Client: The target is a nuclear transport factor 2 family protein from Comamonadaceae.

Target sequence: MNLEEQLRAERECTRLCNDFAWSVDQCDYDAFVRLFADDGVFERGGQASEGSAAIRSFLDGRPQGRVTRHLCANIRIDMTSAETAVGTCSALMFQAPAESSATPSQPLPVSTPVVVDYVDDYVLTHVGWKFKKRRTMLVFQP

Starting minibinder: GLSPEEQADEFMKRVEGLETVRQVSADIILNLDDPLFASAALEAVETGEVPGSDFTEAQQEIMRRLIERFRR

Structure prediction before any mutation:
Amino acid sequence: MNLEEQLRAERECTRLCNDFAWSVDQCDYDAFVRLFADDGVFERGGQASEGSAAIRSFLDGRPQGRVTRHLCANIRIDMTSAETAVGTCSALMFQAPAESSATPSQPLPVSTPVVVDYVDDYVLTHVGWKFKKRRTMLVFQP
Amino acid sequence: GLSPEEQADEFMKRVEGLETVRQVSADIILNLDDPLFASAALEAVETGEVPGSDFTEAQQEIMRRLIERFRR
């Protein structure tokens, strides 16, 4: 794999990490599910959602109307072949209750964040790079 | 759907093997994506009191059962 191909793949996998955070925070669950391969796995502690329908079912069970922000950092992507990669990153997650709404004139009070690490497998599909598996590890809780 | 008591029954069954309320709190964060409830559960066990506002009847029942199980 040449350098240009490697840099493009790393950029696309990094984009998946940021799009994961953005889509879940915007409650755009169609976009979220599309970040995973059709047989992709989203694992949280001892629970796994395997495939698009199971991932959507988890998302549909989240507290609704809540304001969240996942801030991704320390994204590391390592190519393992021309069509596979692995990576790690961390996220701080801030939240406000279900009836909350932030506006430019009425920002929400800051919460104590949750901090997680993600350990990821990526795969190149016919429509681009996707999560093959995202594993969540809780690092800090309030 | 399930009654608040039935929801609490299902929750308590899922976490019955966990040994600390902090492990239960982590389960709430990871499997319910509800860190506000997770923090409330920790505080409820620490203080012996269940907050009434901002939580559903099922969540309040769960917190009462966690107090009974983990607070001495």
């Amino acid at each position: 794999m040449n350098l240009e191909e490697q840099l493009r793949a790393e950029r696309e996998c990094t984009r998946l990490c940021n799009d994961f955070a953005w889509s879940v925070d915007q409650c755009d669950y169609d976009a979220f599910v599309r970040l995973f391969a059709d047989d992709g796995v989203f694992e949280r502690g001892g629970q796994a959602s395997e495939g698009s329908a199971a991932i959507r079912s988890f998302l549909d069970g989240r507290p609704q109307g809540r304001v969240t922000r996942h801030l991704c950092a320390n994204i590391r992507i390592d190519m393992t072949s021309a069509e596979t990669a692995v990576g790690t990153c961390s996220a701080l997650m801030f939240q406000a209750p279900a009836e909350s709404s932030a506006t430019p004139s009425q920002p929400l009070p800051v919460s104590t964040p949750v901090v997680v690490d993600y350990v990821d497998d990526y795969v190149l599909t016919h429509v681009g790079w996707k999560f093959k598996k995202r594993r969540t590890m809780l690092v800090f809780q309030p | 759907g399930l009654s608040p008591e039935e929801q609490a029954d299902e929750f308590m069954k899922r976490v019955e093997g966990l040994e600390t309320v902090r492990q239960v709190s982590a389960d709430i964060i990871l499997n319910l994506d509800d860190p506000l409830f997770a923090s409330a559960a920790l505080e409820a066990v620490e203080t012996g009191e269940v907050p009434g506002s901002d939580f559903t009847e099922a969540q309040q029942e769960i917190m009462r059962r966690l107090i009974e199980r983990f607070r001495r």

Consultant: All structures and binding effects here are model predictions, and experiments might show something different.

Client: The first step is N31H/L32Y/D33A. The binder's Asn31 rests against target Gln47, Leu32 grazes target Arg62 and Pro63, and Asp33 forms salt bridges with target Arg62 and Arg66. What happens?

Consultant: The modelled interaction gets weaker, with no reliable pose, so the starting design remains the running best. Alanine cannot pair with the arginines, a plausible cost, though the other mutations may contribute.

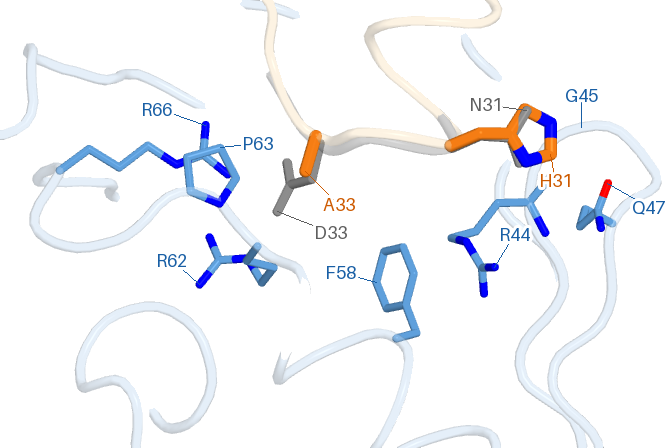
D33A and N31H near target Gln47, Arg62 and Arg66, with old side chains in gray, new ones in orange and target residues in blue. Here and below, any dashes link polar atoms that lie close in one sampled model; only those that persist from model to model count as bonds in the text.

Client: What about L36V/S39E? In the binder's third helix, Leu36 lies against target Gln95 and Pro97, while Ser39 brushes target Pro142.

Consultant: The pair is predicted to impair binding and is dropped. Its placement on the target is uncertain, so contacts cannot explain the loss.

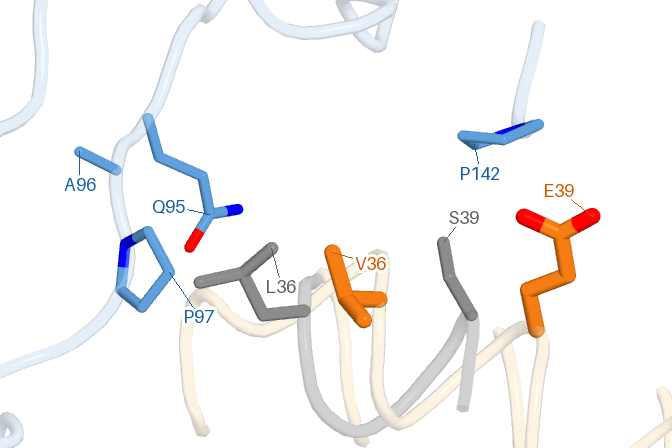
L36V and S39E with target Gln95, Pro97 and Pro142.

Client: L32R/D33L/L36Q replaces the lightly engaged Leu32, the salt-bridging Asp33, and Leu36 beside target Pro97. How does it fare?

Consultant: It is predicted to bind worse, yields no dependable pose and is set aside. Removing an acid and adding a base near the target's arginines may create repulsion.

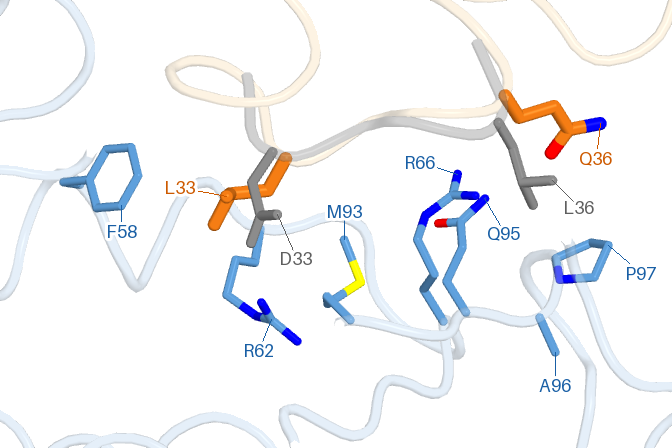
D33L and L36Q with target Arg62, Arg66, Gln95 and Pro97.

Client: And P35H/L42I? Binder Pro35 sits against target Met93, Gln95 and Val114, and Leu42 skims target Gln141 and Pro142.

Consultant: This is predicted to be beneficial and becomes the running best. His35 keeps proline's neighbors and adds a backbone hydrogen bond with target Gln95, while Ile42 makes no lasting contact. Unlike proline, histidine has a backbone NH to donate, which may help, though neither mutation is isolated.

The surrounding contacts shift too. Binder Asp33 trades its backbone hydrogen bond with target Arg66 for one with Gln95, and binder Asp34 gains a salt bridge to Arg66. At target Gln141, binder Arg22 gains a backbone hydrogen bond, while Ser25 loses its hydrogen bond.

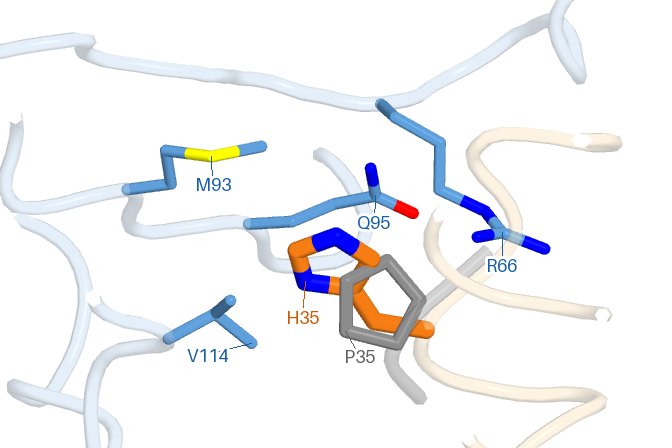
P35H with target Met93, Gln95 and Val114.

Client: Next is I29K/N31A/L36Y. Binder Ile29 touches target Val114, Asn31 meets target Gln47, and Leu36 now contacts target Arg66 and Pro97.

Consultant: The modelled interaction gets much weaker, so the running best stands. No trustworthy pose emerges, but lysine may suit the nonpolar Val114 poorly, and tyrosine may be too bulky at 36.

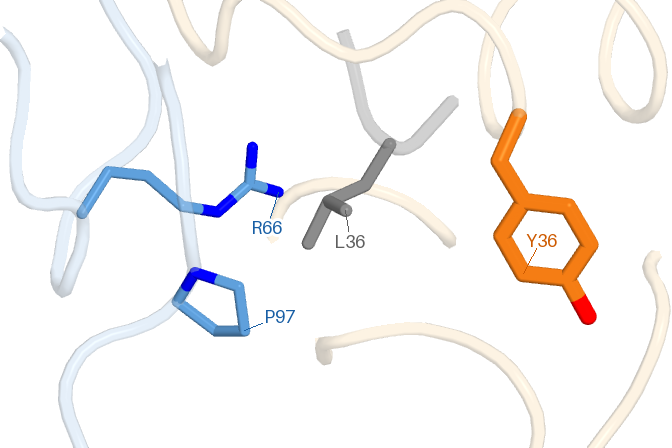
L36Y, laid onto the earlier design's pose, with target Arg66 and Pro97.

Client: How about A26S/L36E/R71Q? Binder Ala26 grazes target Leu138 and Gln141, Leu36 leans on target Arg66 and Pro97, and Arg71 has no regular partner.

Consultant: The set is predicted to be deleterious and is not kept. Ser26 contacts target Leu138 and hydrogen-bonds to Gln141, but Glu36 only brushes target Pro97, and Gln71 stays unengaged. Binder Arg22 also loses target Gln141, and Ile29 loses target Val114. The lost packing probably outweighs the new polar contacts.

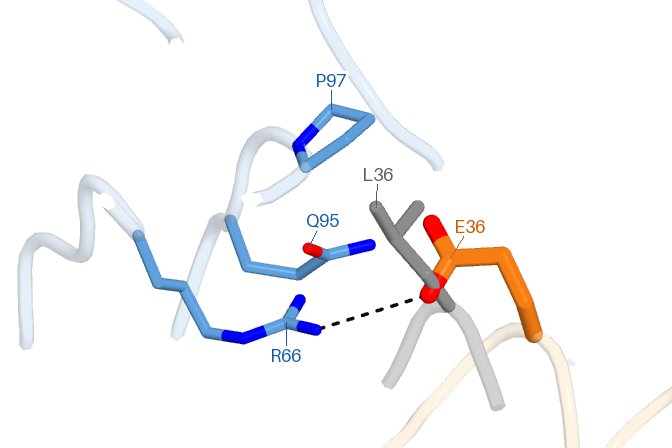
L36E with target Arg66, Gln95 and Pro97.

Client: What does R14M/A26I/D34P do? Binder Arg14 skims target Gln47, Ala26 skims target Leu138 and Gln141, and loop residue Asp34 touches target Pro63 and pairs with Arg66.

Consultant: It is predicted to bind far worse and is discarded. The pose is unresolved, but proline removes the charge that pairs with Arg66 and may also distort the loop.

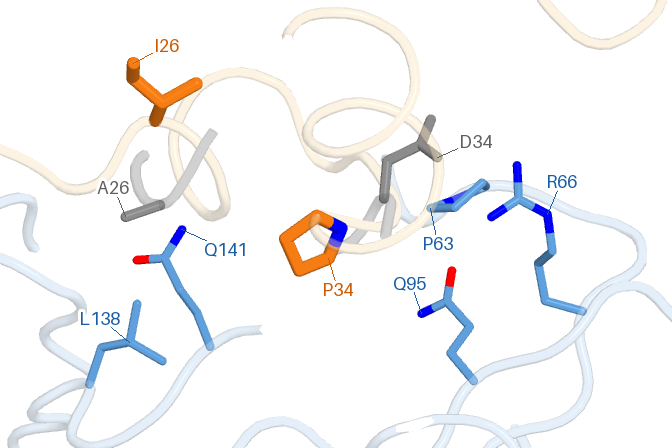
D34P and A26I, laid onto the earlier design's pose, with target Pro63, Arg66, Leu138 and Gln141.

Client: Now take S25A/S39E/D54G. Binder Ser25 lightly touches target Gln141, while Ser39 and Asp54 have no consistent partners.

Consultant: These mutations are predicted to improve binding, giving a new running best. Glu39 hydrogen-bonds to target Thr112 and lies against Pro142, which binder Ile42 now contacts too. Ala25 still grazes Gln141, and Gly54 stays unengaged. Glutamate's longer reach may explain the gain, although it also appears in the losing second step, so context seems to matter.

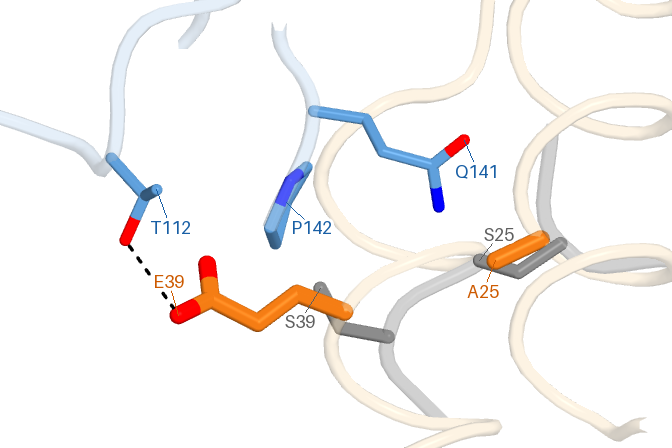
S39E and S25A with target Thr112, Gln141 and Pro142.

Client: What of I29V/D33E? Binder Ile29 rests on target Val114, and Asp33 has a salt bridge to target Arg62 and a backbone hydrogen bond with Gln95.

Consultant: Conservative as they look, they are predicted to impair binding severely, and neither is kept. There is no credible pose. Charge and nonpolar character are preserved, so side-chain length may matter at one or both sites.

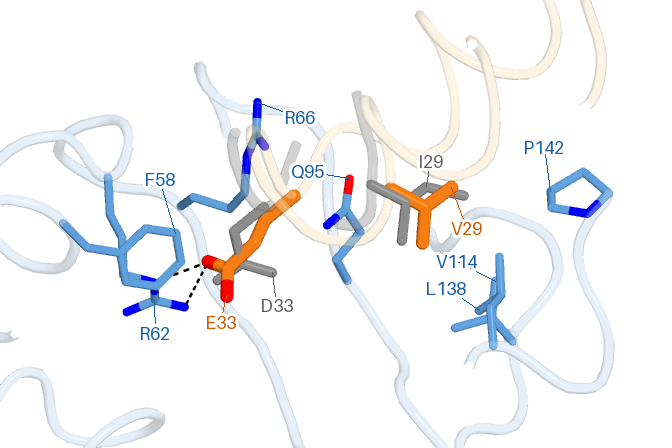
D33E and I29V with target Arg62, Arg66, Gln95 and Val114.

Client: Then comes H35I/L36P/I42L. Binder His35 contacts target Met93, Gln95 and Val114, Leu36 contacts target Arg66, Ala96 and Pro97, and Ile42 meets target Pro142.

Consultant: The modelled interaction gets weaker, leaving the running best unchanged. Ile35 keeps the backbone bond with Gln95 but loses Met93, Pro36 only skims Gln95 and Pro97, and Leu42 retains Pro142. Binder Leu30 also loses its backbone hydrogen bond with target Arg44. Thinner packing at the start of the third helix is a likely cause.

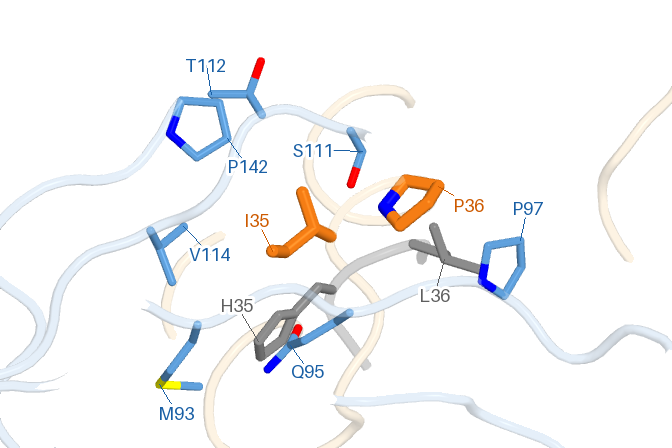
H35I and L36P with target Met93, Gln95, Pro97 and Val114.

Client: And L30Q/I42E? Binder Leu30 nestles against target Arg44 and Leu138, with a backbone hydrogen bond to Arg44, while Ile42 touches target Pro142.

Consultant: The pair is predicted to be strongly deleterious and is dropped, with no clear pose. Both mutations put polar groups at largely nonpolar contacts, which probably costs packing.

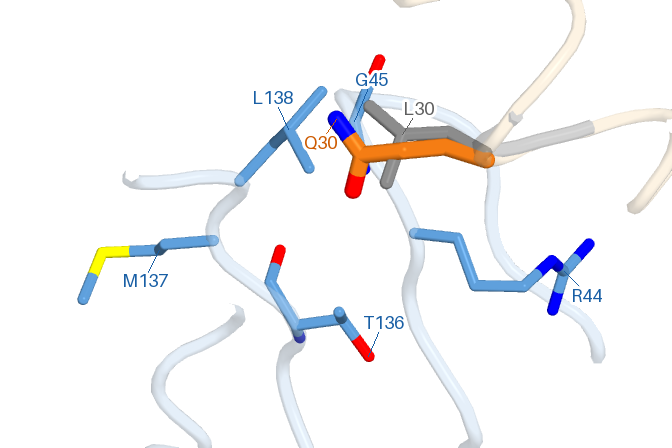
L30Q with target Arg44, Thr136 and Leu138.

Client: Consider L32D/D33F/H35A. Binder Leu32 brushes target Gly61, Arg62 and Pro63, Asp33 pairs with target Arg62, and His35 covers target Met93, Gln95 and Val114.

Consultant: This variant is predicted to bind much worse and goes no further. Its position is uncertain, but an acid at 32 apparently cannot make up for losing both the Asp33 charge and the His35 ring.

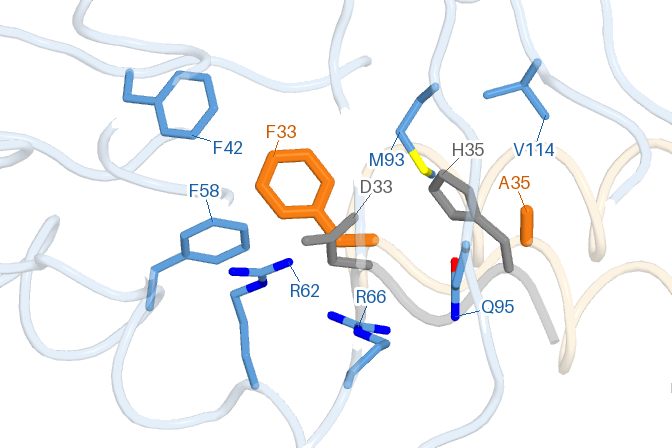
D33F and H35A with target Arg62, Met93, Gln95 and Val114.

Client: What happens with N31M/L36V/E43R? Binder Asn31 touches target Gln47, Leu36 touches target Arg66, Ala96 and Pro97, and Glu43 has no stable contact.

Consultant: The modelled interaction gets stronger, and this becomes the running best. Met31 reaches target Arg44 as well as Gln47. Val36 keeps leucine's partners and adds packing and a backbone hydrogen bond with target Gln95, while Arg43 stays unengaged.

Methionine's length and valine's compactness may both help. L36V and S39E lose together in the second step yet now coexist, so their value probably depends on other residues, perhaps binder His35.

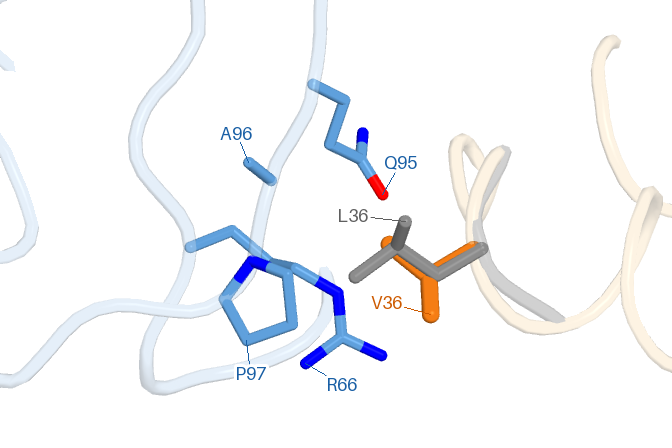
L36V with target Arg66, Gln95, Ala96 and Pro97.

Client: How does R22Y/L30V fare? Binder Arg22 hydrogen-bonds with target Gln141 and the Pro142 backbone, and Leu30 lies against target Arg44 and Leu138.

Consultant: It is predicted to impair binding greatly, so the running best holds. No pose is dependable. Tyrosine may fail to replace arginine's hydrogen bonds, and valine may be too short to fill leucine's place.

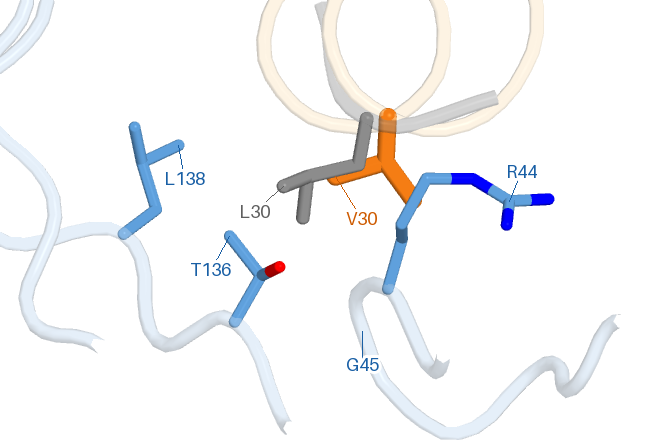
L30V, laid onto the earlier design's pose, with target Arg44, Thr136 and Leu138.

Client: And L30I/L32I/D34F? Binder Leu30 contacts target Arg44 and Leu138, Leu32 grazes target Gly61 through Pro63, and Asp34 pairs with target Arg66.

Consultant: The modelled interaction gets far weaker, no convincing pose appears, and the set is dropped. Phenylalanine cannot form the salt bridge, and isoleucine's branching near the backbone may fit poorly at 30.

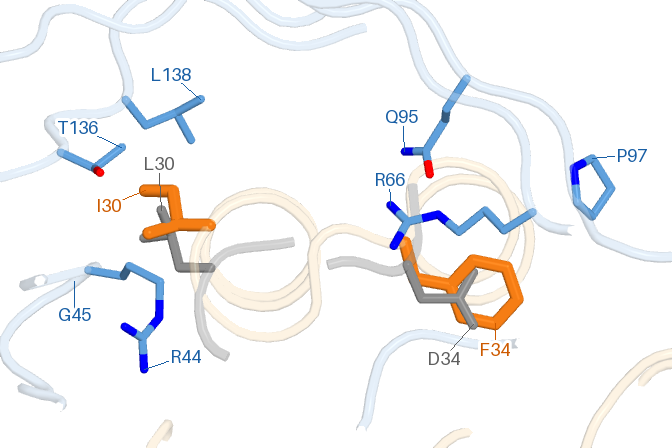
L30I and D34F with target Arg44, Arg66 and Leu138.

Client: What about R22P/L30E/M31I? Binder Arg22 holds target Gln141 and Pro142, Leu30 meets target Arg44 and Leu138, and Met31 spans target Arg44 and Gln47.

Consultant: The combination is predicted to be highly deleterious and is not carried forward. Without a reliable pose the cause is uncertain, but proline removes arginine's hydrogen-bonding side chain, and glutamate probably suits Leu138 poorly despite the nearby Arg44.

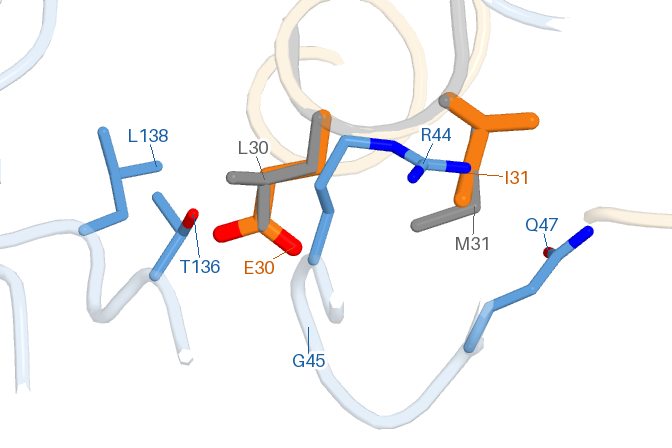
L30E and M31I, laid onto the earlier design's pose, with target Arg44, Gln47 and Leu138.

Client: Take I29M/D33E/E39L. Binder Ile29 touches target Val114, Asp33 pairs with target Arg62, and Glu39 hydrogen-bonds to target Thr112 and rests on Pro142.

Consultant: It is predicted to bind far worse and is set aside, again without a settled pose. Leucine's side chain cannot hydrogen-bond to Thr112. D33E also features in an earlier large loss, hinting that glutamate is too long here.

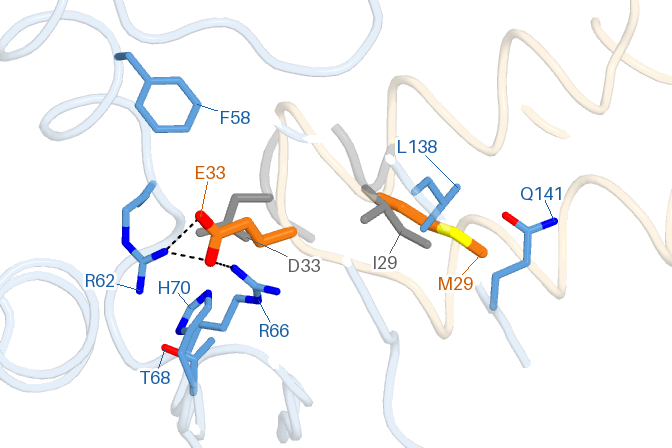
D33E and I29M with target Arg62, Arg66, Leu138 and Gln141.

Client: And D33Y/E39Q? These replace the binder's acids at target Arg62 and Thr112.

Consultant: The modelled interaction gets much weaker, with no trustworthy pose, so the running best stays. Glutamine can still hydrogen-bond, which makes the lost Asp33 salt bridge the likelier cause, though it is not isolated.

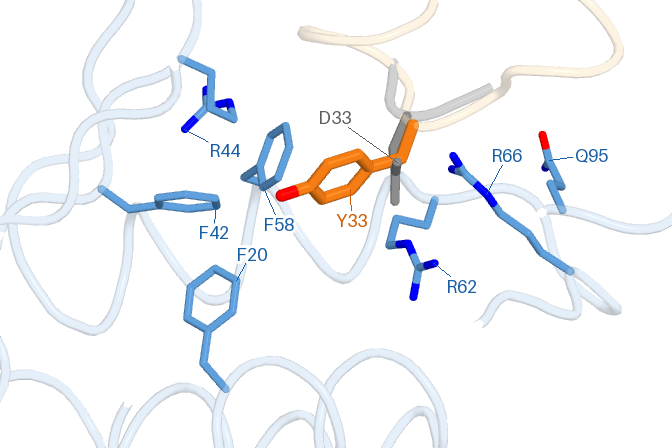
D33Y with target Arg62, Arg66 and Gln95.

Client: Which design is best overall?

Consultant: The one carrying S25A/N31M/P35H/L36V/S39E/L42I/E43R/D54G. It is predicted to bind far better than the starting design, and its interface is modelled with confidence.

Final sequence: GLSPEEQADEFMKRVEGLETVRQVAADIILMLDDHVFAEAAIRAVETGEVPGSGFTEAQQEIMRRLIERFRR

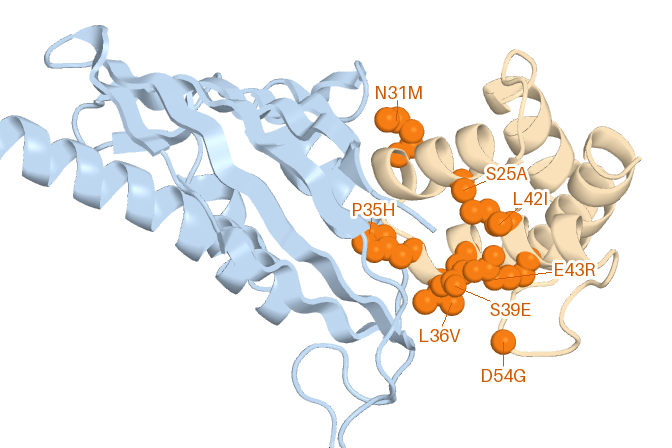
The whole final complex, with the target pale blue, the binder pale orange and side chains that differ from the start as orange spheres.

Client: So what does this target want from a binder?

Consultant: The predictions favor short acids in the binder's loop, with Asp33 facing target Arg62 and Asp34 facing Arg66. In the second helix, they favor nonpolar side chains: Ile29 against target Val114, Leu30 against Arg44 and Leu138, and Met31 across Arg44 and Gln47. Binder Arg22 adds hydrogen bonds at target Gln141 and Pro142.

In the third helix, they favor His35 over target Met93 and Val114 and a compact Val36 beside Pro97, both making backbone hydrogen bonds with Gln95. Binder Glu39 reaches target Thr112, and Ile42 rests on Pro142.

They disfavor removing either loop acid, lengthening Asp33, or placing polar, bulky or proline side chains at 36. Every variant that replaces Ile29 or Leu30 is predicted to bind far worse, even with similar residues. Because the mutations come in groups, each preference remains an inference.